The target is a cyclophilin-like domain-containing protein from Bacilli. Its site spans the end of a helix, the strand that follows and a neighbouring loop, offering both hydrophobic side chains and exposed backbone.

Target sequence: MSKILLTVNGETFRATLESNHAVEAFLNRLPIVIKMNEMNGNEKYYDFSEGFPTESERVDRVKSGELMLFGSNTLVLFYKNFSTAYTYTRLGALDNLSNLAKVLGRKDVSVKIEQE

Starting antibody Fv: VH: EVQLLESGGGLVQPGGSLRLSCAASGFTFDDYVMSWVRQAPGKGLEWVSSIFWDPDFAYYADSVKGRFTISRDNSKNTLYLQMNSLRAEDTAVYYCARGGRIEEPPYSGMSVWGQGTTVTVSS VL: QAVLTQPASLSASPGASASLTCTLRSGINVGYYSIYWYQQKPGSPPQYLLRYFSDSQKQQGSGVPSRFSGSKDASANAGILLISGLQSEDEADYYCMIYRRSSYVFGGGTKLTVL

A model of the two together, with the target as the first chain:
Amino acid sequence: MSKILLTVNGETFRATLESNHAVEAFLNRLPIVIKMNEMNGNEKYYDFSEGFPTESERVDRVKSGELMLFGSNTLVLFYKNFSTAYTYTRLGALDNLSNLAKVLGRKDVSVKIEQE
Amino acid sequence: EVQLLESGGGLVQPGGSLRLSCAASGFTFDDYVMSWVRQAPGKGLEWVSSIFWDPDFAYYADSVKGRFTISRDNSKNTLYLQMNSLRAEDTAVYYCARGGRIEEPPYSGMSVWGQGTTVTVSS
Amino acid sequence: QAVLTQPASLSASPGASASLTCTLRSGINVGYYSIYWYQQKPGSPPQYLLRYFSDSQKQQGSGVPSRFSGSKDASANAGILLISGLQSEDEADYYCMIYRRSSYVFGGGTKLTVL
């Protein structure tokens, strides 16, 4: 299981990633610094210009700290728990939430992502 | 008119040091990943180092780690390469190149290149 | 084994087409990478030609003629630069490049001769 570090607003979160082809492609694009857009008070997202291999599945509920791929090119970090009818490719989850919602806030954020 | 102009190349003995500079104009320098790429005489292209718009984030080819330091001064629109412990195999033309923009994938390829500056390491 | 392999040389006649290959190492899937292509003439810096990820995600370099195009051959695990309607000024060295594992990796280059 691969580990990554997300640094946002001066705080660093470790995440544990799945073992799938989307994760493999994602790791090969690291390190990155991206501006993630706010959506709905629930999530931050970033649209990559180049798609990933996908294995979309119905997840029914998302949890704060989950990292997923929507469609072929949208990275999503959830910071609320809620039910959803959408499908995602699972990438991984943060190991420790450390008040994630407050750290992320309700605006767009710059996120540094690197392999540990 | 985007321009990158390298300087600081020259002849140096093995074990010596040089500092390369790259003056940038015609674009918002602070928004881009900047890179150094070198080409030994008669050889292909070899990536040397890149630095993000945040100067604290820099990455190096294995062949130069610990000897070369990339840096930038965003207030002067200038990219630098400090080269220490130079070796004969560092002899090359060194190109400054502009990579990805802050709102694009930072791993985007190098689309704008300077004219190069020549470094010769010889005793 | 090199990450990217290009044939050292290729010759083609004016007006014909040249197909330049950039083969990725076994275990590195070409489908997951943008392939960047550069042209370099003697005494000059490289110039960006184009990138190709897929038919829907590609980019032509500024001022680069449409007779330059990119593609991929998945069965050969290779990126391809196609140059149609070859002209004498197309005689140059051509490099492919990918970004992988925090590194930009260039192929060894192909010298294209237009006879």

All structures and binding changes here come from computation, not from laboratory measurement. Numbering is sequential along each chain. Binder residues are marked VH or VL, and unmarked residues belong to the target. Each mutant is compared with the parent sequence, the best design so far.

Problem: Is the combination of VL p.Tyr36His, p.Phe53Ile and p.Ser102Arg deleterious to binding?

Solution: Yes, it is predicted to be severely deleterious, so the parent sequence stays. In the parent, VL Phe53 rests against Glu50 and Gly51, VL Tyr36 grazes Glu50, and VL Ser102 hydrogen-bonds to the Leu30 backbone. Arginine may be too bulky for the serine's place, but the mutant cannot be positioned reliably and no single swap can be blamed.

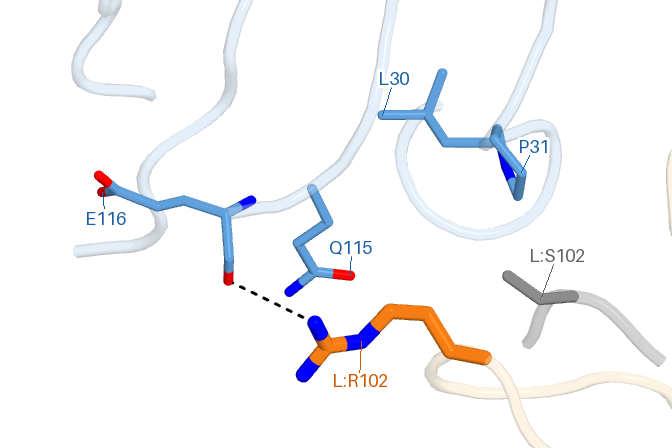
VL p.Ser102Arg near target Leu30, Pro31, Gln115 and Glu116, with the old side chain gray, the new one orange and target residues blue. Throughout, dashed lines are the polar contacts of just the one model drawn; the text goes by what most predictions agree on, which may be fewer bonds.

Problem: Would I regret ordering VH p.Tyr59Val with VH p.Glu104Val?

Solution: Probably; predicted binding gets far worse, and both swaps are dropped. VH Tyr59 lies against Pro31, while VH Glu104 only brushes Tyr46. Aromatic rings pack well on proline and valine may not reach it, though the mutant gives no dependable complex in which to check.

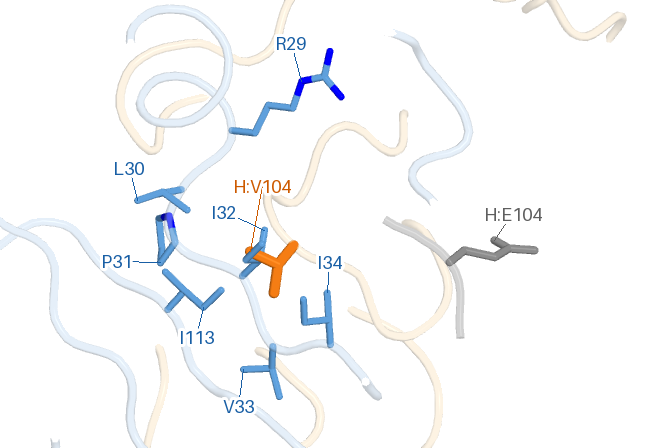
VH p.Glu104Val laid onto the parent's pose, with target Arg29 through Ile34 and Ile113.

Problem: Do VH p.Glu104Leu, VL p.Arg100Ile and VL p.Ser102Arg make this a weaker binder?

Solution: Yes, a far weaker one in the prediction, and none is kept. VH Glu104 and VL Arg100 make only glancing contact with Tyr46 and Asn28, respectively, whereas VL Ser102 bonds to the Leu30 backbone. Two of these positions also changed in earlier losses, but without a trustworthy pose the cause remains open.

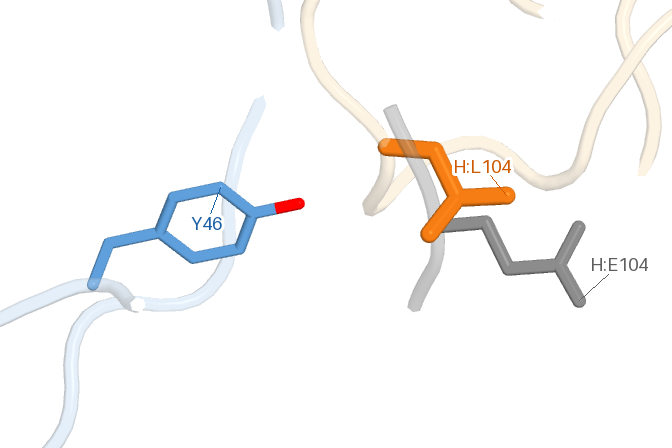
VH p.Glu104Leu laid onto the parent's pose, beside target Tyr46.

Problem: Is VH p.Phe57Met with VH p.Pro106Asp deleterious to binding?

Solution: No, it is predicted to be advantageous, and this mutant becomes the parent sequence. Flexible VH Met57 keeps the phenylalanine's contact with Lys112 and also reaches Pro31 and Val33. Where the proline leans on Ile32, VH Asp106 meets Phe48 and hydrogen-bonds to the side chain and backbone of Ser49, despite the like charge of nearby Glu50. Either swap could supply the gain.

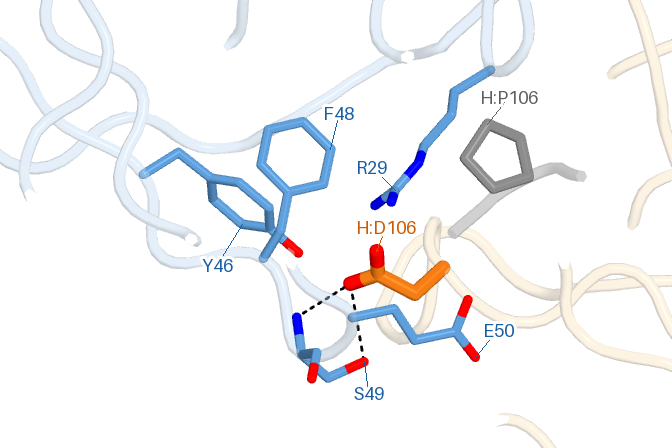
VH p.Pro106Asp near target Arg29, Phe48, Ser49 and Glu50, with the old binder laid onto the new pose.

Problem: Would I regret ordering VH p.Met57Phe, VH p.Asp106Pro and VL p.Tyr104Leu?

Solution: Probably; modelled binding gets worse, so the parent sequence stands. The binder shifts, VH Pro106 lacks the bonds to Ser49, and VH Phe57 trades Val33 for Glu114. Neither residue at VL position 104 touches the target steadily. Undoing the previous swaps is the simplest explanation, although the leucine could act indirectly.

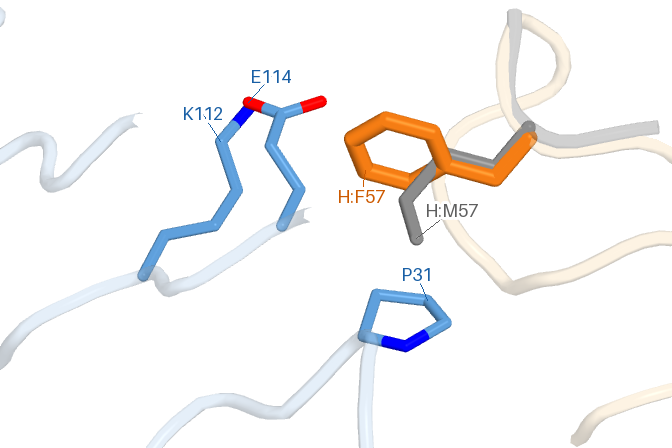
VH p.Met57Phe near target Pro31, Lys112 and Glu114, with the old binder laid onto the new pose.

Problem: Does VH p.Glu103Tyr make this a weaker binder?

Solution: No, it is predicted to be a far stronger one, and the swap is carried forward. The glutamate has no lasting contact, but VH Tyr103 lies along Val33, Ile34 and Lys35, hydrogen-bonds to Ser110 and pairs its backbone with that of Val33. This lone swap earns the credit, probably because its ring covers the strand while its hydroxyl finds a polar partner. Nearby, VH Ile102 gains Val33, and VH Pro105 gains Ile32 and Phe48.

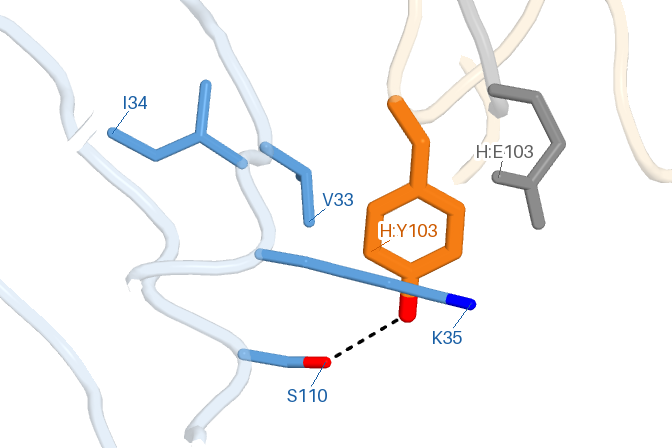
VH p.Glu103Tyr with target Val33, Ile34, Lys35 and Ser110.

Problem: Is VL p.Ser34Arg with VL p.Arg100Gln deleterious to binding?

Solution: Yes, computed binding falls sharply, and the pair is discarded. VL Arg34 turns the serine's hydrogen bond to Glu50 into a salt bridge, but brings positive charge close to Arg29. VL Gln100 loses the arginine's contact with Asn28. The binder also moves, breaking the backbone bond of VH Tyr103, and the salt bridge apparently cannot repay these costs.

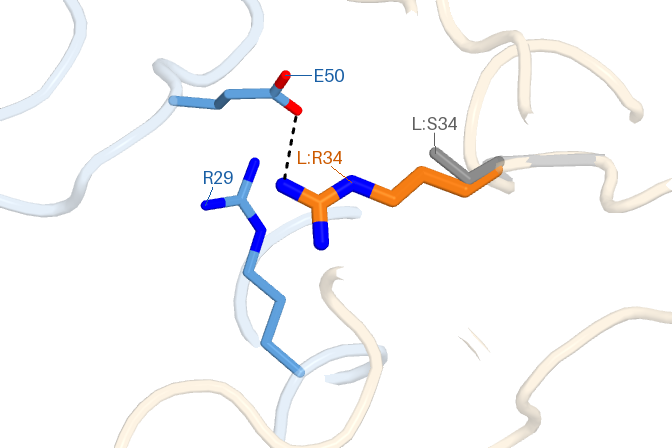
VL p.Ser34Arg near target Arg29 and Glu50, with the old binder laid onto the new pose.

Problem: Would I regret ordering VH p.Met110Phe with VL p.Phe53Trp?

Solution: Not really; predicted binding is about the same, and the parent sequence stays. VH position 110 has no steady target contact either way. The larger ring of VL Trp53 covers Gly51 as well as Glu50, with no evident benefit in this pairing.

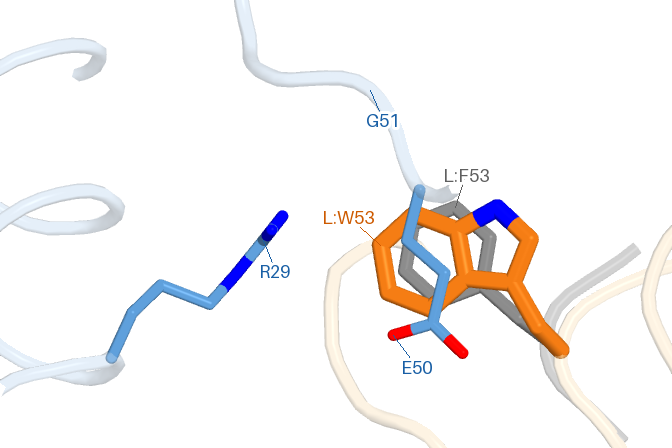
VL p.Phe53Trp with target Arg29, Glu50 and Gly51.

Problem: Do VH p.Ile102Val, VH p.Tyr103Thr and VL p.Gln57Leu weaken the binder?

Solution: Yes, it is expected to be far weaker, so none is retained. VH Val102 still meets Val33, and VL Leu57 keeps Ser49 while adding Glu50. VH Thr103, however, gives up the tyrosine's packing and hydrogen bonds and merely skims Tyr46. Given what tyrosine achieves alone, its removal is the likely cause.

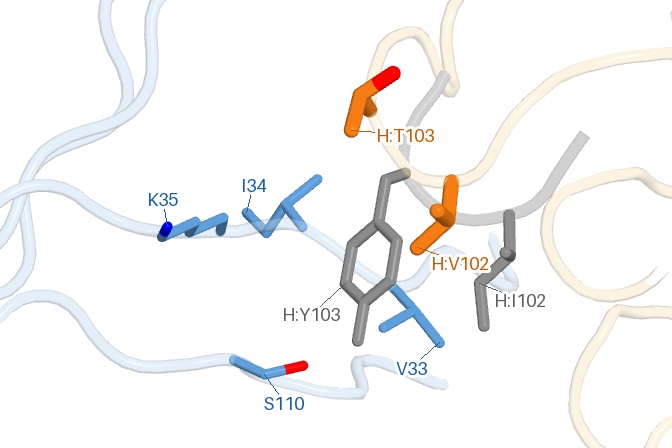
VH p.Tyr103Thr and p.Ile102Val with target Val33, Ile34, Lys35 and Ser110.

Problem: Are VH p.Tyr103Phe, VH p.Pro105Gly and VL p.Tyr99Arg deleterious to binding?

Solution: Yes, predicted binding declines, and the parent sequence remains. VH Phe103 holds the strand but has no hydroxyl for Ser110. VH Gly105 surrenders most of the proline's packing against Ile32, Ile34, Tyr46 and Phe48, and may loosen the loop. VL Arg99 bonds to the Leu30 and Pro31 backbones but loses the tyrosine's contact with Arg29. Any of these losses could contribute.

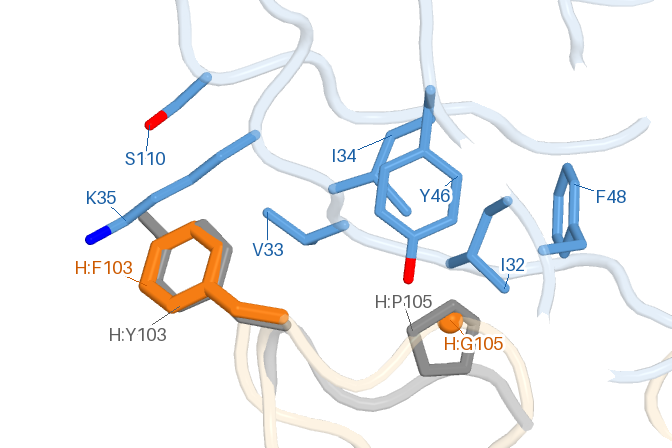
VH p.Tyr103Phe and p.Pro105Gly with target Ile32 through Lys35, Tyr46, Phe48 and Ser110.

Problem: Would I regret ordering VH p.Ser108Arg, VL p.Phe53Trp and VL p.Gln57Val?

Solution: No, predicted binding improves, and all three enter the parent sequence. The serine has no steady contact, whereas the long VH Arg108 donates hydrogen bonds to the backbones of Arg29 and Pro31. VL Trp53 adds Gly51, and VL Val57 preserves the contact with Ser49. Since tryptophan brings no gain in its earlier pairing, arginine is the likeliest contributor, though it is not tested alone.

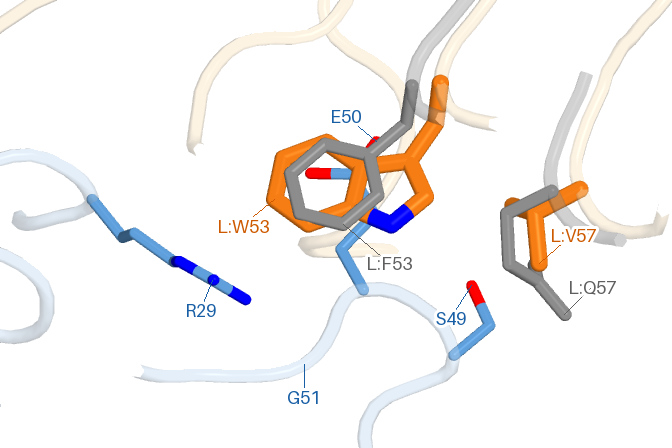
VL p.Phe53Trp and p.Gln57Val with target Arg29, Ser49, Glu50 and Gly51.

Problem: Do VH p.Asp106Ser and VL p.Arg101Lys make this a weaker binder?

Solution: No, modelled binding is essentially unchanged, and the parent sequence is kept. VH Asp106, by now salt-bridged to Arg29 and bonded to Ser49 and Glu50, gives way to a serine that hardly reaches the target. VL Lys101 likewise loses the arginine's packing on Leu27 and bonds to Asn28. The contacts do not explain this tolerance, which cautions against crediting the earlier gain to the aspartate's bonds.

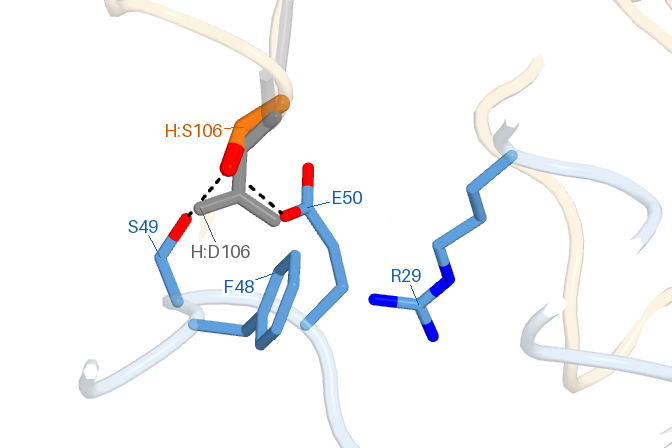
VH p.Asp106Ser with target Arg29, Phe48, Ser49 and Glu50.

Problem: Is VL p.Tyr32Arg deleterious to binding?

Solution: No, it is predicted to be neutral, and it is not adopted. The tyrosine sits against Phe52 and Pro53, while VL Arg32 reaches His21 and forms a salt bridge with Glu24. One set of contacts seems to offset the other.

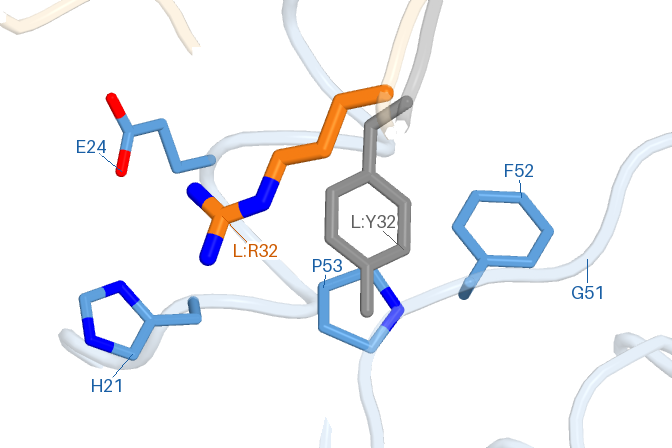
VL p.Tyr32Arg with target His21, Glu24, Phe52 and Pro53.

Problem: Would I regret ordering VL p.Tyr32His, p.Tyr33Ser and p.Val57Thr?

Solution: Not really; computed binding is about the same, and the parent sequence stays. VL His32 keeps Pro53 but loses Phe52, VL Ser33 drops the hydrogen bond to Asn28, and VL Thr57 adds one to the Ser49 backbone. These changes may cancel, or each may matter little.

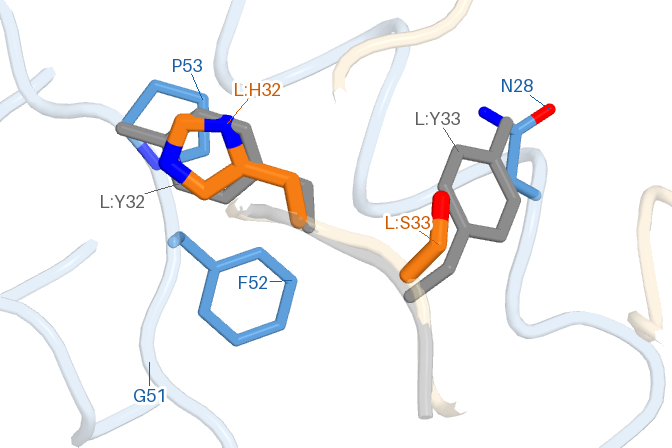
VL p.Tyr32His and p.Tyr33Ser with target Asn28, Gly51, Phe52 and Pro53.

The best design, predicted to bind far better than the start, carries VH p.Phe57Met, p.Glu103Tyr, p.Pro106Asp and p.Ser108Arg, together with VL p.Phe53Trp and p.Gln57Val.

Final sequence: VH: EVQLLESGGGLVQPGGSLRLSCAASGFTFDDYVMSWVRQAPGKGLEWVSSIFWDPDMAYYADSVKGRFTISRDNSKNTLYLQMNSLRAEDTAVYYCARGGRIYEPDYRGMSVWGQGTTVTVSS VL: QAVLTQPASLSASPGASASLTCTLRSGINVGYYSIYWYQQKPGSPPQYLLRYWSDSVKQQGSGVPSRFSGSKDASANAGILLISGLQSEDEADYYCMIYRRSSYVFGGGTKLTVL

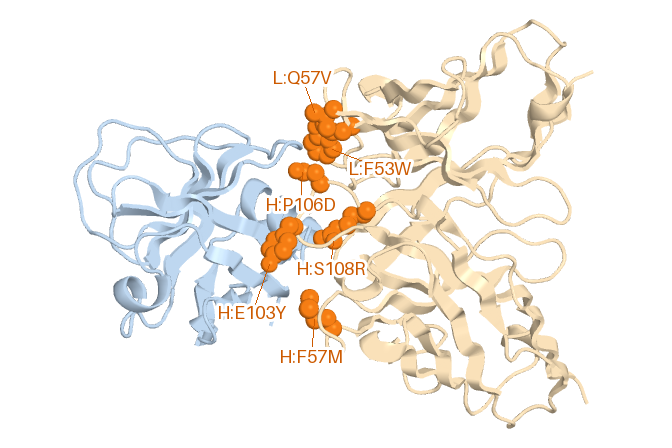
The whole final complex, with the target pale blue, the binder pale orange and side chains that differ from the start as orange spheres.

The predictions most clearly favor tyrosine at VH 103, covering the Val33 to Lys35 strand and bonding to Ser110. With less certainty, because the swaps come in groups, they favor proline at VH 105 against the hydrophobic patch, arginine at VH 108 for exposed backbone, methionine at VH 57, and a small polar residue over proline at VH 106. They also lean toward aromatic rings at VH 59, VL 53 and VL 99, while VL 32, 33 and 101 tolerate the changes tried. They disfavor mutants that remove the ring at VH 103, make VH 104 hydrophobic, or put arginine in place of the small serines at VL 34 and VL 102.